The target was cytochrome b-c1 complex subunit 7 from spider mites (Tetranychidae), with the sequence: MRLFRTLLYKVTAEDTSKATLGRLMFKLNEYCKFGLYHDDVYPDEEHEAVTREAVRRLPSEIYHARNFRHIQAMQLDIQKEYLPENQWTSYEDDLKNGRYLQPYIKEVTAELKEREDWEKNHMK

The starting design was an 87-residue minibinder: MSKEQKKLFKLLDKLTEYDAEGNPEKYSEVFEEFRKEIKKAYLKARKKHPEKYPESSPGMPKGYPNKGFSKFAKEFFDEYLEYIKNQ

Co-folded model of the target and the binder:
């Protein structure tokens, strides 16, 4: 029992901790209370060219929905209110739908990496 | 390991345990303590190294995450994951 429990603790503790930490990070951030997704707030369009290009590539429907969520969040912040709790972004919804910009960020980043690698190999 | 880091790791151990047990009341109590303690740790780290932890741009809505705090918390969680791997 003790040996089995020790081995199970190591595997179970790490896996449980990863799941707990993801949800904990979501709870430490308050963007869900404004109906926002992760990618509405974390990617830095103002300071990152990769992010600006990724946003430019967004399908029109996703782009306009993103704009609506930003406007709603600004209005709520001005009013010093949150959405009703039953309308907060859930962790599961954020995981499923909140990473909509990541495929485009990966695409732009990979294109920049390919250019850098070509320049490094051809400048010798 | 610092005394502050040890305290935070113990709180994370409790959060993991109560989450697995399905004890939301105890989880919530420990979460509020952890939130207060990690914020204190963040403010101290930012005071020492403000260049590492960018703040949100002025004029951002209150619901937007503090990018410096988010970076600090992620680094701290990565340290915790390494700690439990080595136990």
């Amino acid at each position: 029992m003790r040996l089995f429990r020790t081995l199970l603790y190591k595997v179970t503790a790490e896996d449980t901790s990863k799941a707990t930490l993801g949800r904990l990070m979501f709870k430490l951030n308050e963007y869900c209370k404004f109906g926002l997704y992760h990618d509405d707030v974390y990617p830095d369009e103002e300071h990152e060219a990769v992010t600006r290009e990724a946003v430019r590539r967004l399908p029109s429907e996703i782009y306009h929905a993103r704009n609506f969520r930003h406007i709603q969040a600004m209005q709520l912040d001005i009013q010093k209110e949150y959405l009703p709790e039953n309308q907060w972004t859930s962790y599961e919804d954020d995981l499923k739908n909140g990473r909509y910009l990541q495929p485009y960020i990966k695409e732009v980043t990979a294109e920049l990496k390919e250019r850098e690698d070509w320049e490094k190999n051809h400048m010798k | 390991m610092s005394k502050e880091q040890k305290k935070l790791f113990k709180l994370l151990d409790k959060l993991t345990e109560y989450d697995a047990e399905g004890n939301p009341e105890k989880y919530s109590e420990v979460f509020e303590e952890f939130r207060k303690e990690i914020k204190k740790a963040y403010l101290k780290a930012r005071k020492k190294h403000p260049e590492k932890y960018p703040e949100s741009s002025p004029g951002m809505p209150k619901g937007y995450p503090n990018k410096g705090f988010s970076k600090f918390a992620k680094e701290f969680f990565d340290e915790y994951l390494e700690y439990i791997k080595n136990q």

The site had two parts. One target helix presented a hydrophobic stripe of Leu21, Leu24, Met25 and Leu28, edged by Thr20, Arg23 and Lys27, and all three binder helices gathered on it. The binder's loop between helices 2 and 3 crossed a second target surface, running from Val41 and Tyr42 to Met74, Asp77 and Lys80.

Every structure and binding effect here was computed, and none was measured. Each step introduced mutations into the incumbent, the best binder up to that point.

## Step 1: S28D+K62R

Ser28, in binder helix 2, had no stable partner. Loop residue Lys62 hydrogen-bonded through its backbone to target Asp77 but sat near the like charge of target Lys80. Predicted affinity was higher than for the starting design, and this variant became the incumbent.

Asp28 formed a salt bridge with target Lys27. Arg62 kept the backbone bond, lay against target Phe34, Asp77 and Lys80, paired its charge with Asp77, and hydrogen-bonded to the target backbone at Leu76 and Glu81. A guanidinium group can serve several acceptors at once, which probably suited this spot, though either mutation could have contributed.

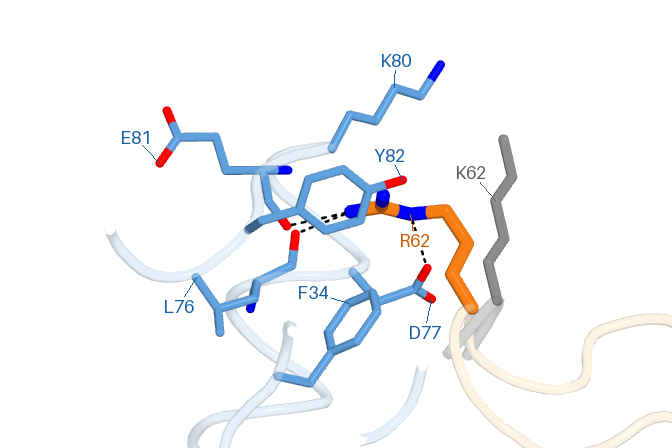
K62R, with the old side chain in gray, the new in orange, and target residues including Phe34, Asp77 and Glu81 in blue. Only one of the repeated predictions is pictured each time, with dashes for its possible hydrogen bonds; a bond that most other predictions lack is treated as absent in the text.

## Step 2: L12D+F31Y+Y80F+K85P

Binder Leu12 and Tyr80 rested on target Leu21, Phe31 covered target Leu24, Lys27 and Leu28, and Lys85 grazed target Lys10 and Glu14. The model expected binding to fall sharply. It found no reliable placement for the binder, so there were no contacts to interpret. A carboxylate against the stripe and a proline in helix 3 were both plausible liabilities.

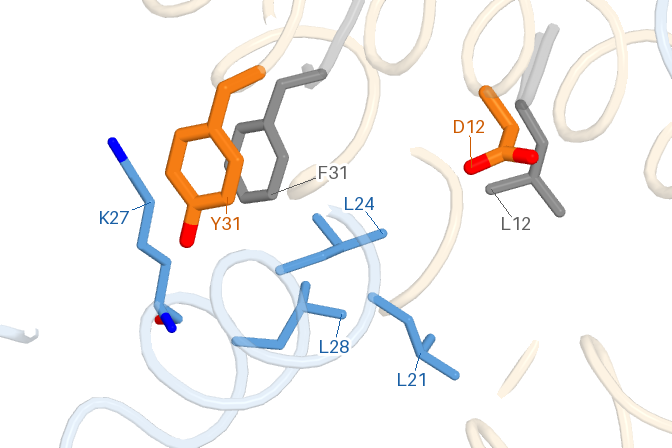
F31Y and L12D, with target Leu21, Leu24, Lys27 and Leu28.

## Step 3: D28W+K67Y

Both original residues made salt bridges, Asp28 to target Lys27 and Lys67 to target Asp44. With aromatics in their place, the binder was predicted to bind worse. Trp28 only brushed target Lys27, while Tyr67 settled on target Val41. That modest packing apparently did not repay two lost charge pairs.

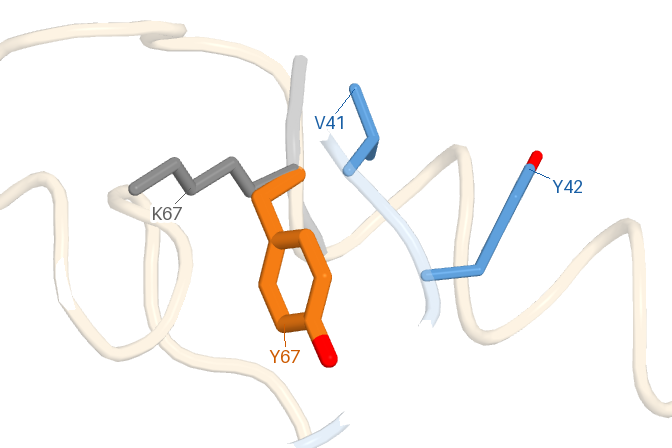
K67Y near target Val41 and Tyr42, with the old binder superposed on the new pose.

## Step 4: L12I+D28R+F77L+Y80F

Binder Leu12 and Tyr80 touched target Leu21, Asp28 paired with target Lys27, and Phe77 in helix 3 spanned target Leu21, Leu24 and Met25. Computed affinity was lower than the incumbent's.

Ile12 gained target Leu24, Leu77 lost it, and Phe80 stayed on target Leu21. Arg28 found no partner, and binder Asp19 lost its bonds to target Thr20 and Arg23. The missing polar links and the smaller side chain at 77 were likely costs.

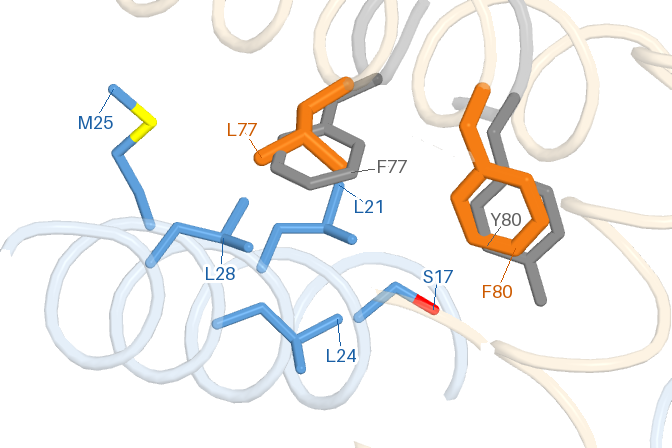
F77L and Y80F, with target Leu21, Leu24 and Met25.

## Step 5: D28G+P65E+F77Y+L81A

Besides the Asp28 salt bridge and Phe77 on the stripe, this step altered Pro65, which lay on target Val41 and Tyr42, and Leu81, on target Ser17, Lys18 and Leu21. Binding was expected to drop steeply, and the complex could not be modelled with confidence. Disturbing four contact points together may simply have removed too much support.

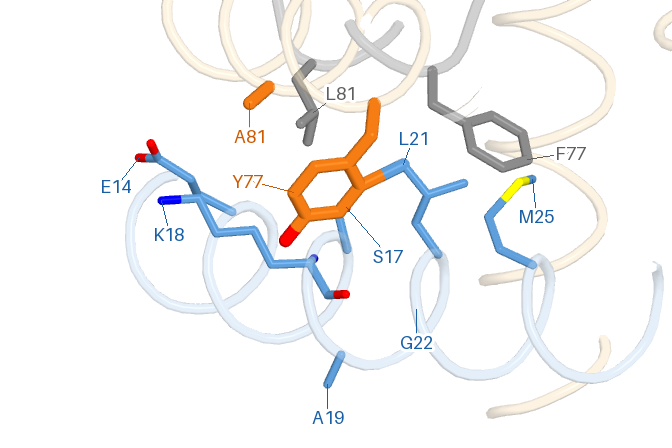
F77Y and L81A, with target Ser17, Lys18, Leu21 and Met25.

## Step 6: F31V+P61L+R62D

Binder Phe31 sat on the stripe, Pro61 touched target Asp77, and Arg62 held its network around that same aspartate. The mutated binder was predicted to bind less well. Val31 fell short of target Leu28, neither Leu61 nor Asp62 kept a lasting contact, and binder residues 63, 64 and 67 lost interactions too. Repulsion between Asp62 and target Asp77 could have loosened the loop.

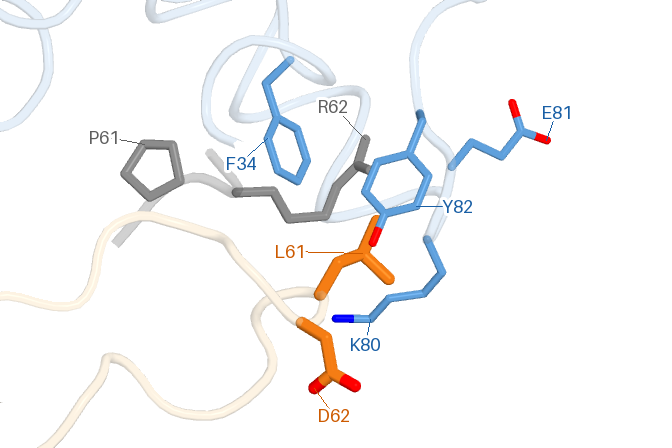
R62D and P61L near target Phe34, Lys80 and Glu81, with the old binder overlaid on the new pose.

## Step 7: Y27F+G63P+E79K

Tyr27 in helix 2 leaned on target Lys27, Gly63 in the loop shared a backbone hydrogen bond with target Tyr31, and Glu79 had no regular partner. Predicted affinity rose above the incumbent's, so all three mutations were carried forward.

Phe27 reached target Arg23 and Leu24 as well as Lys27. Pro63 traded the hydrogen bond for packing against target Phe34, Leu36, Met74 and Asp77, while Lys79 stayed uninvolved. Proline probably filled a largely nonpolar hollow and stiffened the loop, but its share cannot be separated from that of Phe27.

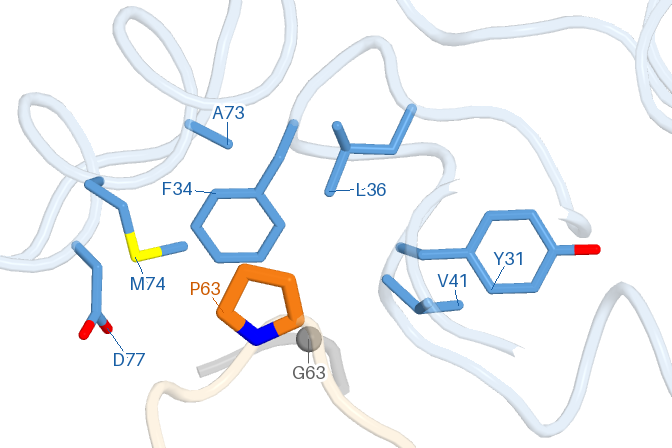
G63P among target Tyr31, Phe34, Leu36, Met74 and Asp77.

## Step 8: L12I+R35K+E55D+S56N

Leu12 in helix 1 by now only skimmed target Leu21 and Leu24. Arg35 lay on target Leu28, and loop residues Glu55 and Ser56 made no persistent contact. The model expected binding to rise, and this became the incumbent.

Ile12 packed against target Leu21, Lys35 kept target Leu28, and binder Phe34 regained target Leu24. A snugger fit on the stripe was a reasonable explanation, although indirect effects from the loop remained possible.

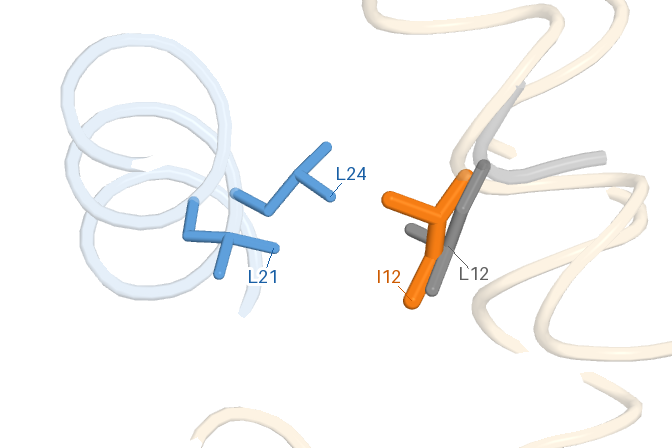
L12I beside target Leu21 and Leu24.

## Step 9: F31L+R62E+S70A

Binder Phe31 covered the stripe, Arg62 engaged target Asp77 and its neighbours, and Ser70 lightly touched target Met25 and Tyr42. With these mutations, the binder was predicted to bind far worse.

Leu31 retained only target Lys27, Glu62 scarcely reached target Phe34, and the binder's Asp28 salt bridge disappeared. Ala70 did pack on target Tyr42. As in step 6, a smaller residue at 31 and an acid at 62 seemed to undermine both parts of the interface.

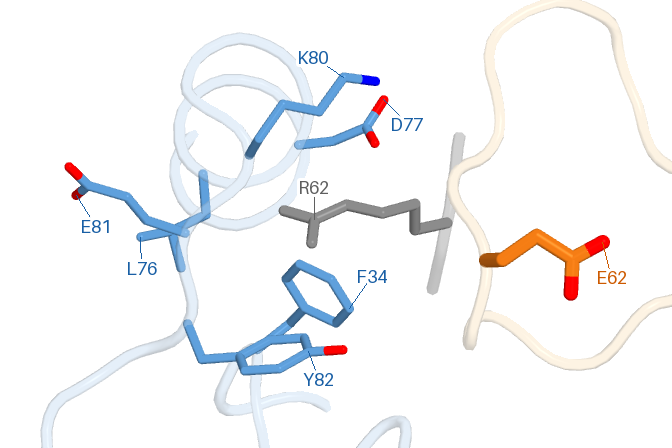
R62E, with target Phe34, Asp77, Lys80 and Glu81.

## Step 10: F69I+S70Y+F77I

Along binder helix 3, Phe69 touched target Leu28, Ser70 grazed target Met25 and Tyr42, and Phe77 spanned the stripe. Modelled affinity was much lower than the incumbent's. Tyr70 packed on both of the serine's neighbours, but Ile69 lost contact and Ile77 missed target Leu24. Isoleucine, shorter and branched near the backbone, probably lacked the reach of the rings.

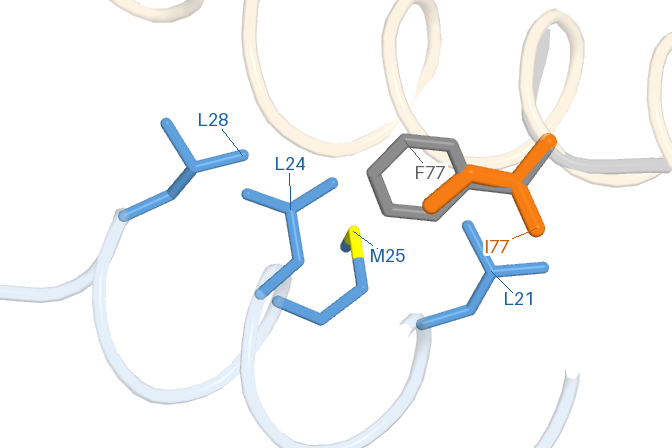
F77I, with target Leu21, Leu24, Met25 and Leu28.

## Step 11: D19E+K74M

Asp19 in helix 1 hydrogen-bonded to target Thr20 and paired with target Arg23, while Lys74 just reached target Met25. Binding was expected to hold, and the incumbent stayed. Glu19 reproduced both polar interactions, and Met74 merely brushed target Tyr42. This edge of the site seemed to accept an acid of either length.

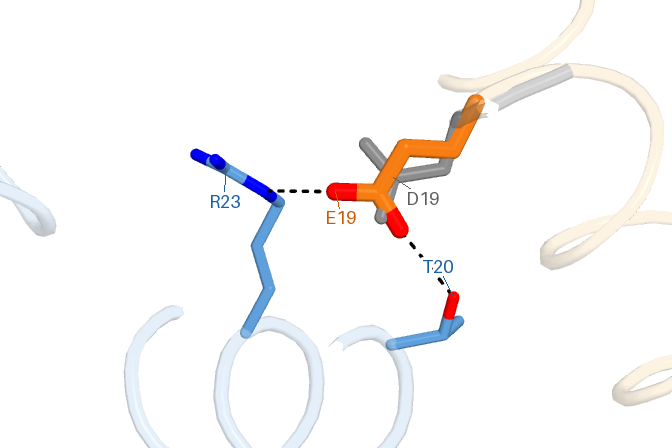
D19E beside target Thr20 and Arg23.

## Step 12: P63D+L81V

Binder Pro63 nestled among target Tyr31, Phe34, Leu36, Met74 and Asp77, and Leu81 lay on target Lys18 and Leu21. The resulting binder was predicted to bind much more weakly. Asp63 held none of the proline's contacts, and Val81 kept only target Lys18. A carboxylate was presumably ill suited to a greasy hollow that already had an acid at its rim.

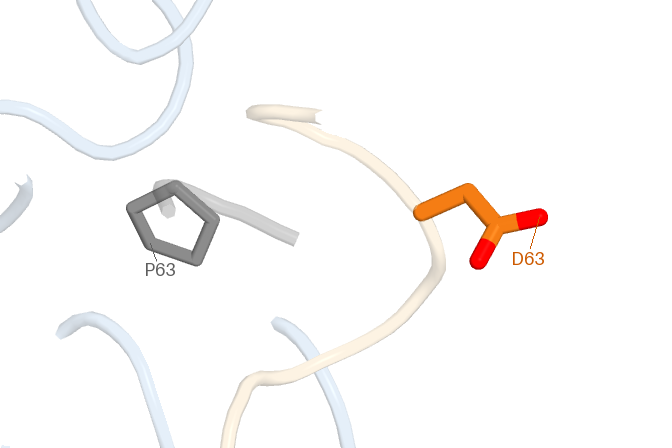
P63D, with the old binder superposed on the new pose and no target residue near enough to draw.

## Step 13: F31I+Y64L+A73M+I84S

Binder Phe31 lay on the stripe, Tyr64 on target Val41 and Ala73 on target Met25, while Ile84 skimmed target Ala13, Glu14 and Ser17. Predicted affinity came out below the incumbent's.

Ile31 lost target Leu28 and Met73 gained it. Leu64 kept target Val41, Ser84 disengaged, and binder Pro61 and Pro63 both left target Met74. Removing the ring at 31 may again have mattered, though it was one change among four.

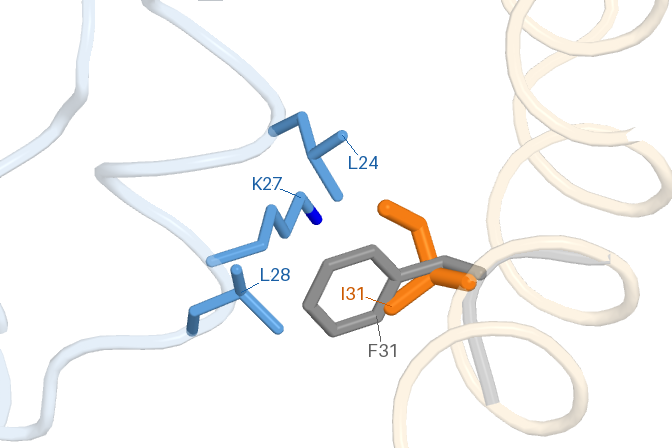
F31I, with target Leu24, Lys27 and Leu28.

## Step 14: I12T+K35R+I38K+P63N

Binder Ile12 touched target Leu21, Lys35 and more faintly Ile38 met target Leu28, and Pro63 occupied its hollow. The model expected a large fall in binding. The binder shifted on the target, leaving Thr12 with a glancing contact and the other three new residues with nothing stable. Replacing nonpolar side chains with polar ones on both surfaces probably unseated it.

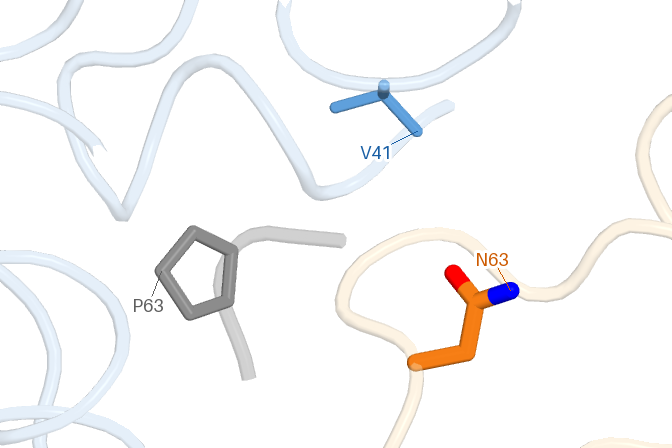
P63N and target Val41, with the old binder overlaid on the new pose.

## Step 15: L15H+T16V

In binder helix 1, Leu15 rested on target Leu24 and Thr16 on target Thr20. With both mutated, the binder was predicted to bind about equally well, and the incumbent was retained. His15 still met target Leu24, and Val16 added target Ser17, while binder Phe77 lost target Leu24. These small changes may have offset one another.

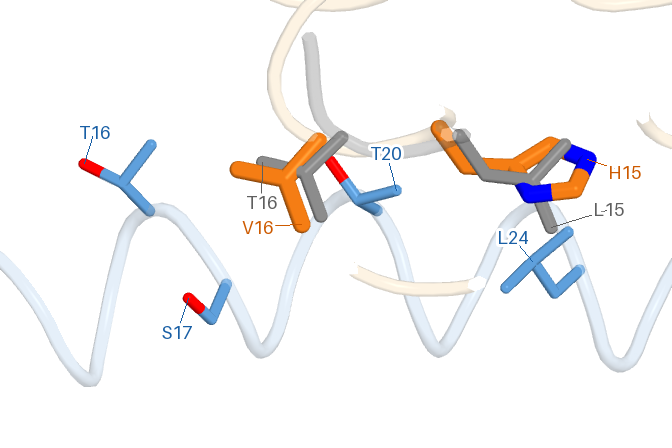
T16V and L15H, with target Ser17, Thr20 and Leu24.

## Step 16: T16V+E37A+S70E

Binder Thr16 touched target Thr20, Glu37 had no steady partner, and Ser70 hovered by target Met25 and Tyr42. Computed affinity was similar to that of the incumbent, which stayed in place. Val16 again added target Ser17, and Glu70 hydrogen-bonded to target Asn29 and Tyr42. The contacts did not explain the lack of gain, though stripping water from a glutamate can cost as much as its new bonds return.

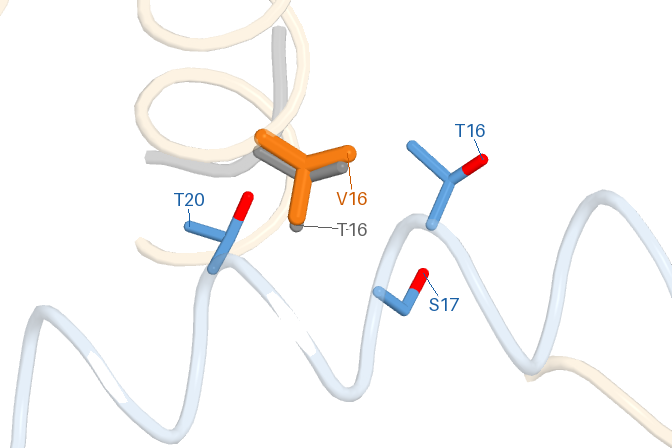
T16V beside target Thr16, Ser17 and Thr20.

## Step 17: R62V+F77E

Binder Arg62 made its several bonds around target Asp77, and Phe77 covered target Leu21, Leu24 and Met25. Binding was expected to fall a long way. Val62 could only pack on target Asp77, and Glu77 laid a charge against target Leu21 and Met25. The salt bridges from binder Asp19 and Asp28 also went. Either mutation could plausibly have caused much of the loss.

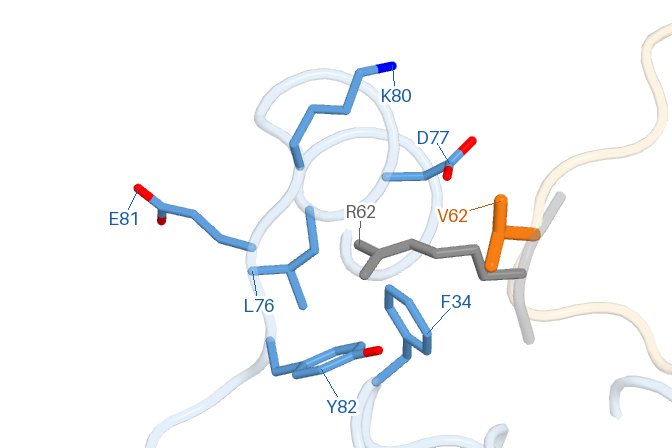
R62V, with target Phe34, Leu76, Asp77 and Glu81.

## Step 18: P61W+Y80S

Binder Pro61 sat on target Met74, and Tyr80 on target Leu21. This pair was predicted to make the binder bind far worse. Yet Trp61 touched target Ala73, Met74 and Asp77, and Ser80 still met target Leu21, so their contacts offered little explanation. The indole may have crowded binder Pro63, which lost target Met74, and serine would bury less of the stripe than tyrosine.

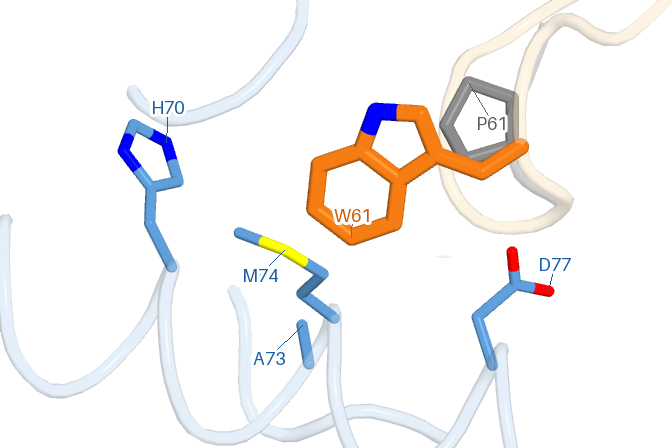
P61W, with target His70, Ala73, Met74 and Asp77.

## Step 19: R62M+K74N+Y80R+Q87M

Binder Arg62 held its network at target Asp77, Lys74 grazed target Met25, Tyr80 lay on target Leu21, and the Gln87 backbone hydrogen-bonded to target Lys10. Predicted affinity was far below the incumbent's.

Met62 made no lasting contact, and binder Pro61 and Pro63 came off target Met74. Arg80 remained on target Leu21, while Asn74 and Met87 touched only lightly. Length without hydrogen-bond donors seemed insufficient at 62, and a charge beside the stripe may have added to the cost.

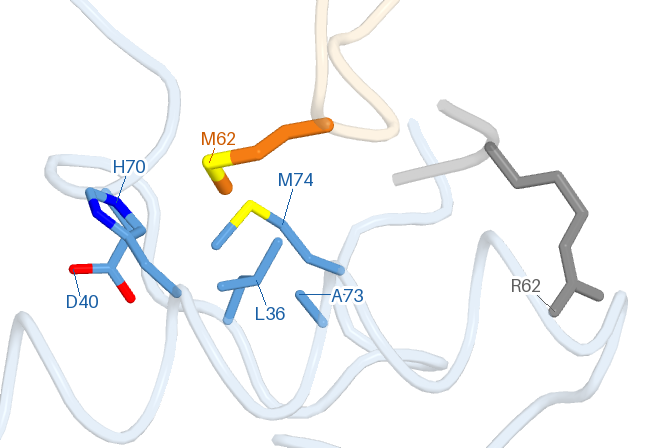
R62M, with target Leu36, His70 and Met74 and the old binder superposed on the new pose.

## The best design and what the target wants

The incumbent from step 8 finished best, with the sequence: MSKEQKKLFKLIDKLTEYDAEGNPEKFDEVFEEFKKEIKKAYLKARKKHPEKYPDNSPGMPRPYPNKGFSKFAKEFFDKYLEYIKNQ

It carried L12I+Y27F+S28D+R35K+E55D+S56N+K62R+G63P+E79K. Its interface was modelled confidently, and it was predicted to bind far better than the starting design.

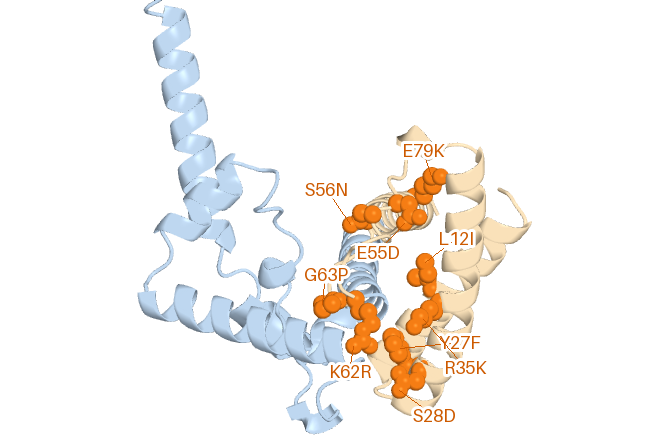
The final complex, with the target in pale blue, the binder in pale orange, and side chains that differ from the start as orange spheres.

Mutations always came in groups, so preferences at single positions remain inferences. On the target's hydrophobic stripe, the predictions favored broad nonpolar cover: phenylalanines at binder positions 27, 31, 69 and 77, supported by Ile12, Tyr80 and Leu81. Along its edge they favored acids, with aspartate or glutamate at 19 for target Thr20 and Arg23, and Asp28 for target Lys27. In the binder loop they favored Arg62, bonding to target Asp77 and the nearby backbone, and Pro63, filling the hollow by target Phe34, Leu36 and Met74. Just beyond, binder Lys67 supplied a partner for target Asp44.

Binder positions 15, 16, 37, 70 and 74 accepted some changes without predicted gain. The predictions argued against smaller or charged side chains on the stripe, giving up the flanking salt bridges, bulk at 61, polar residues at 63, and every replacement tried for Arg62.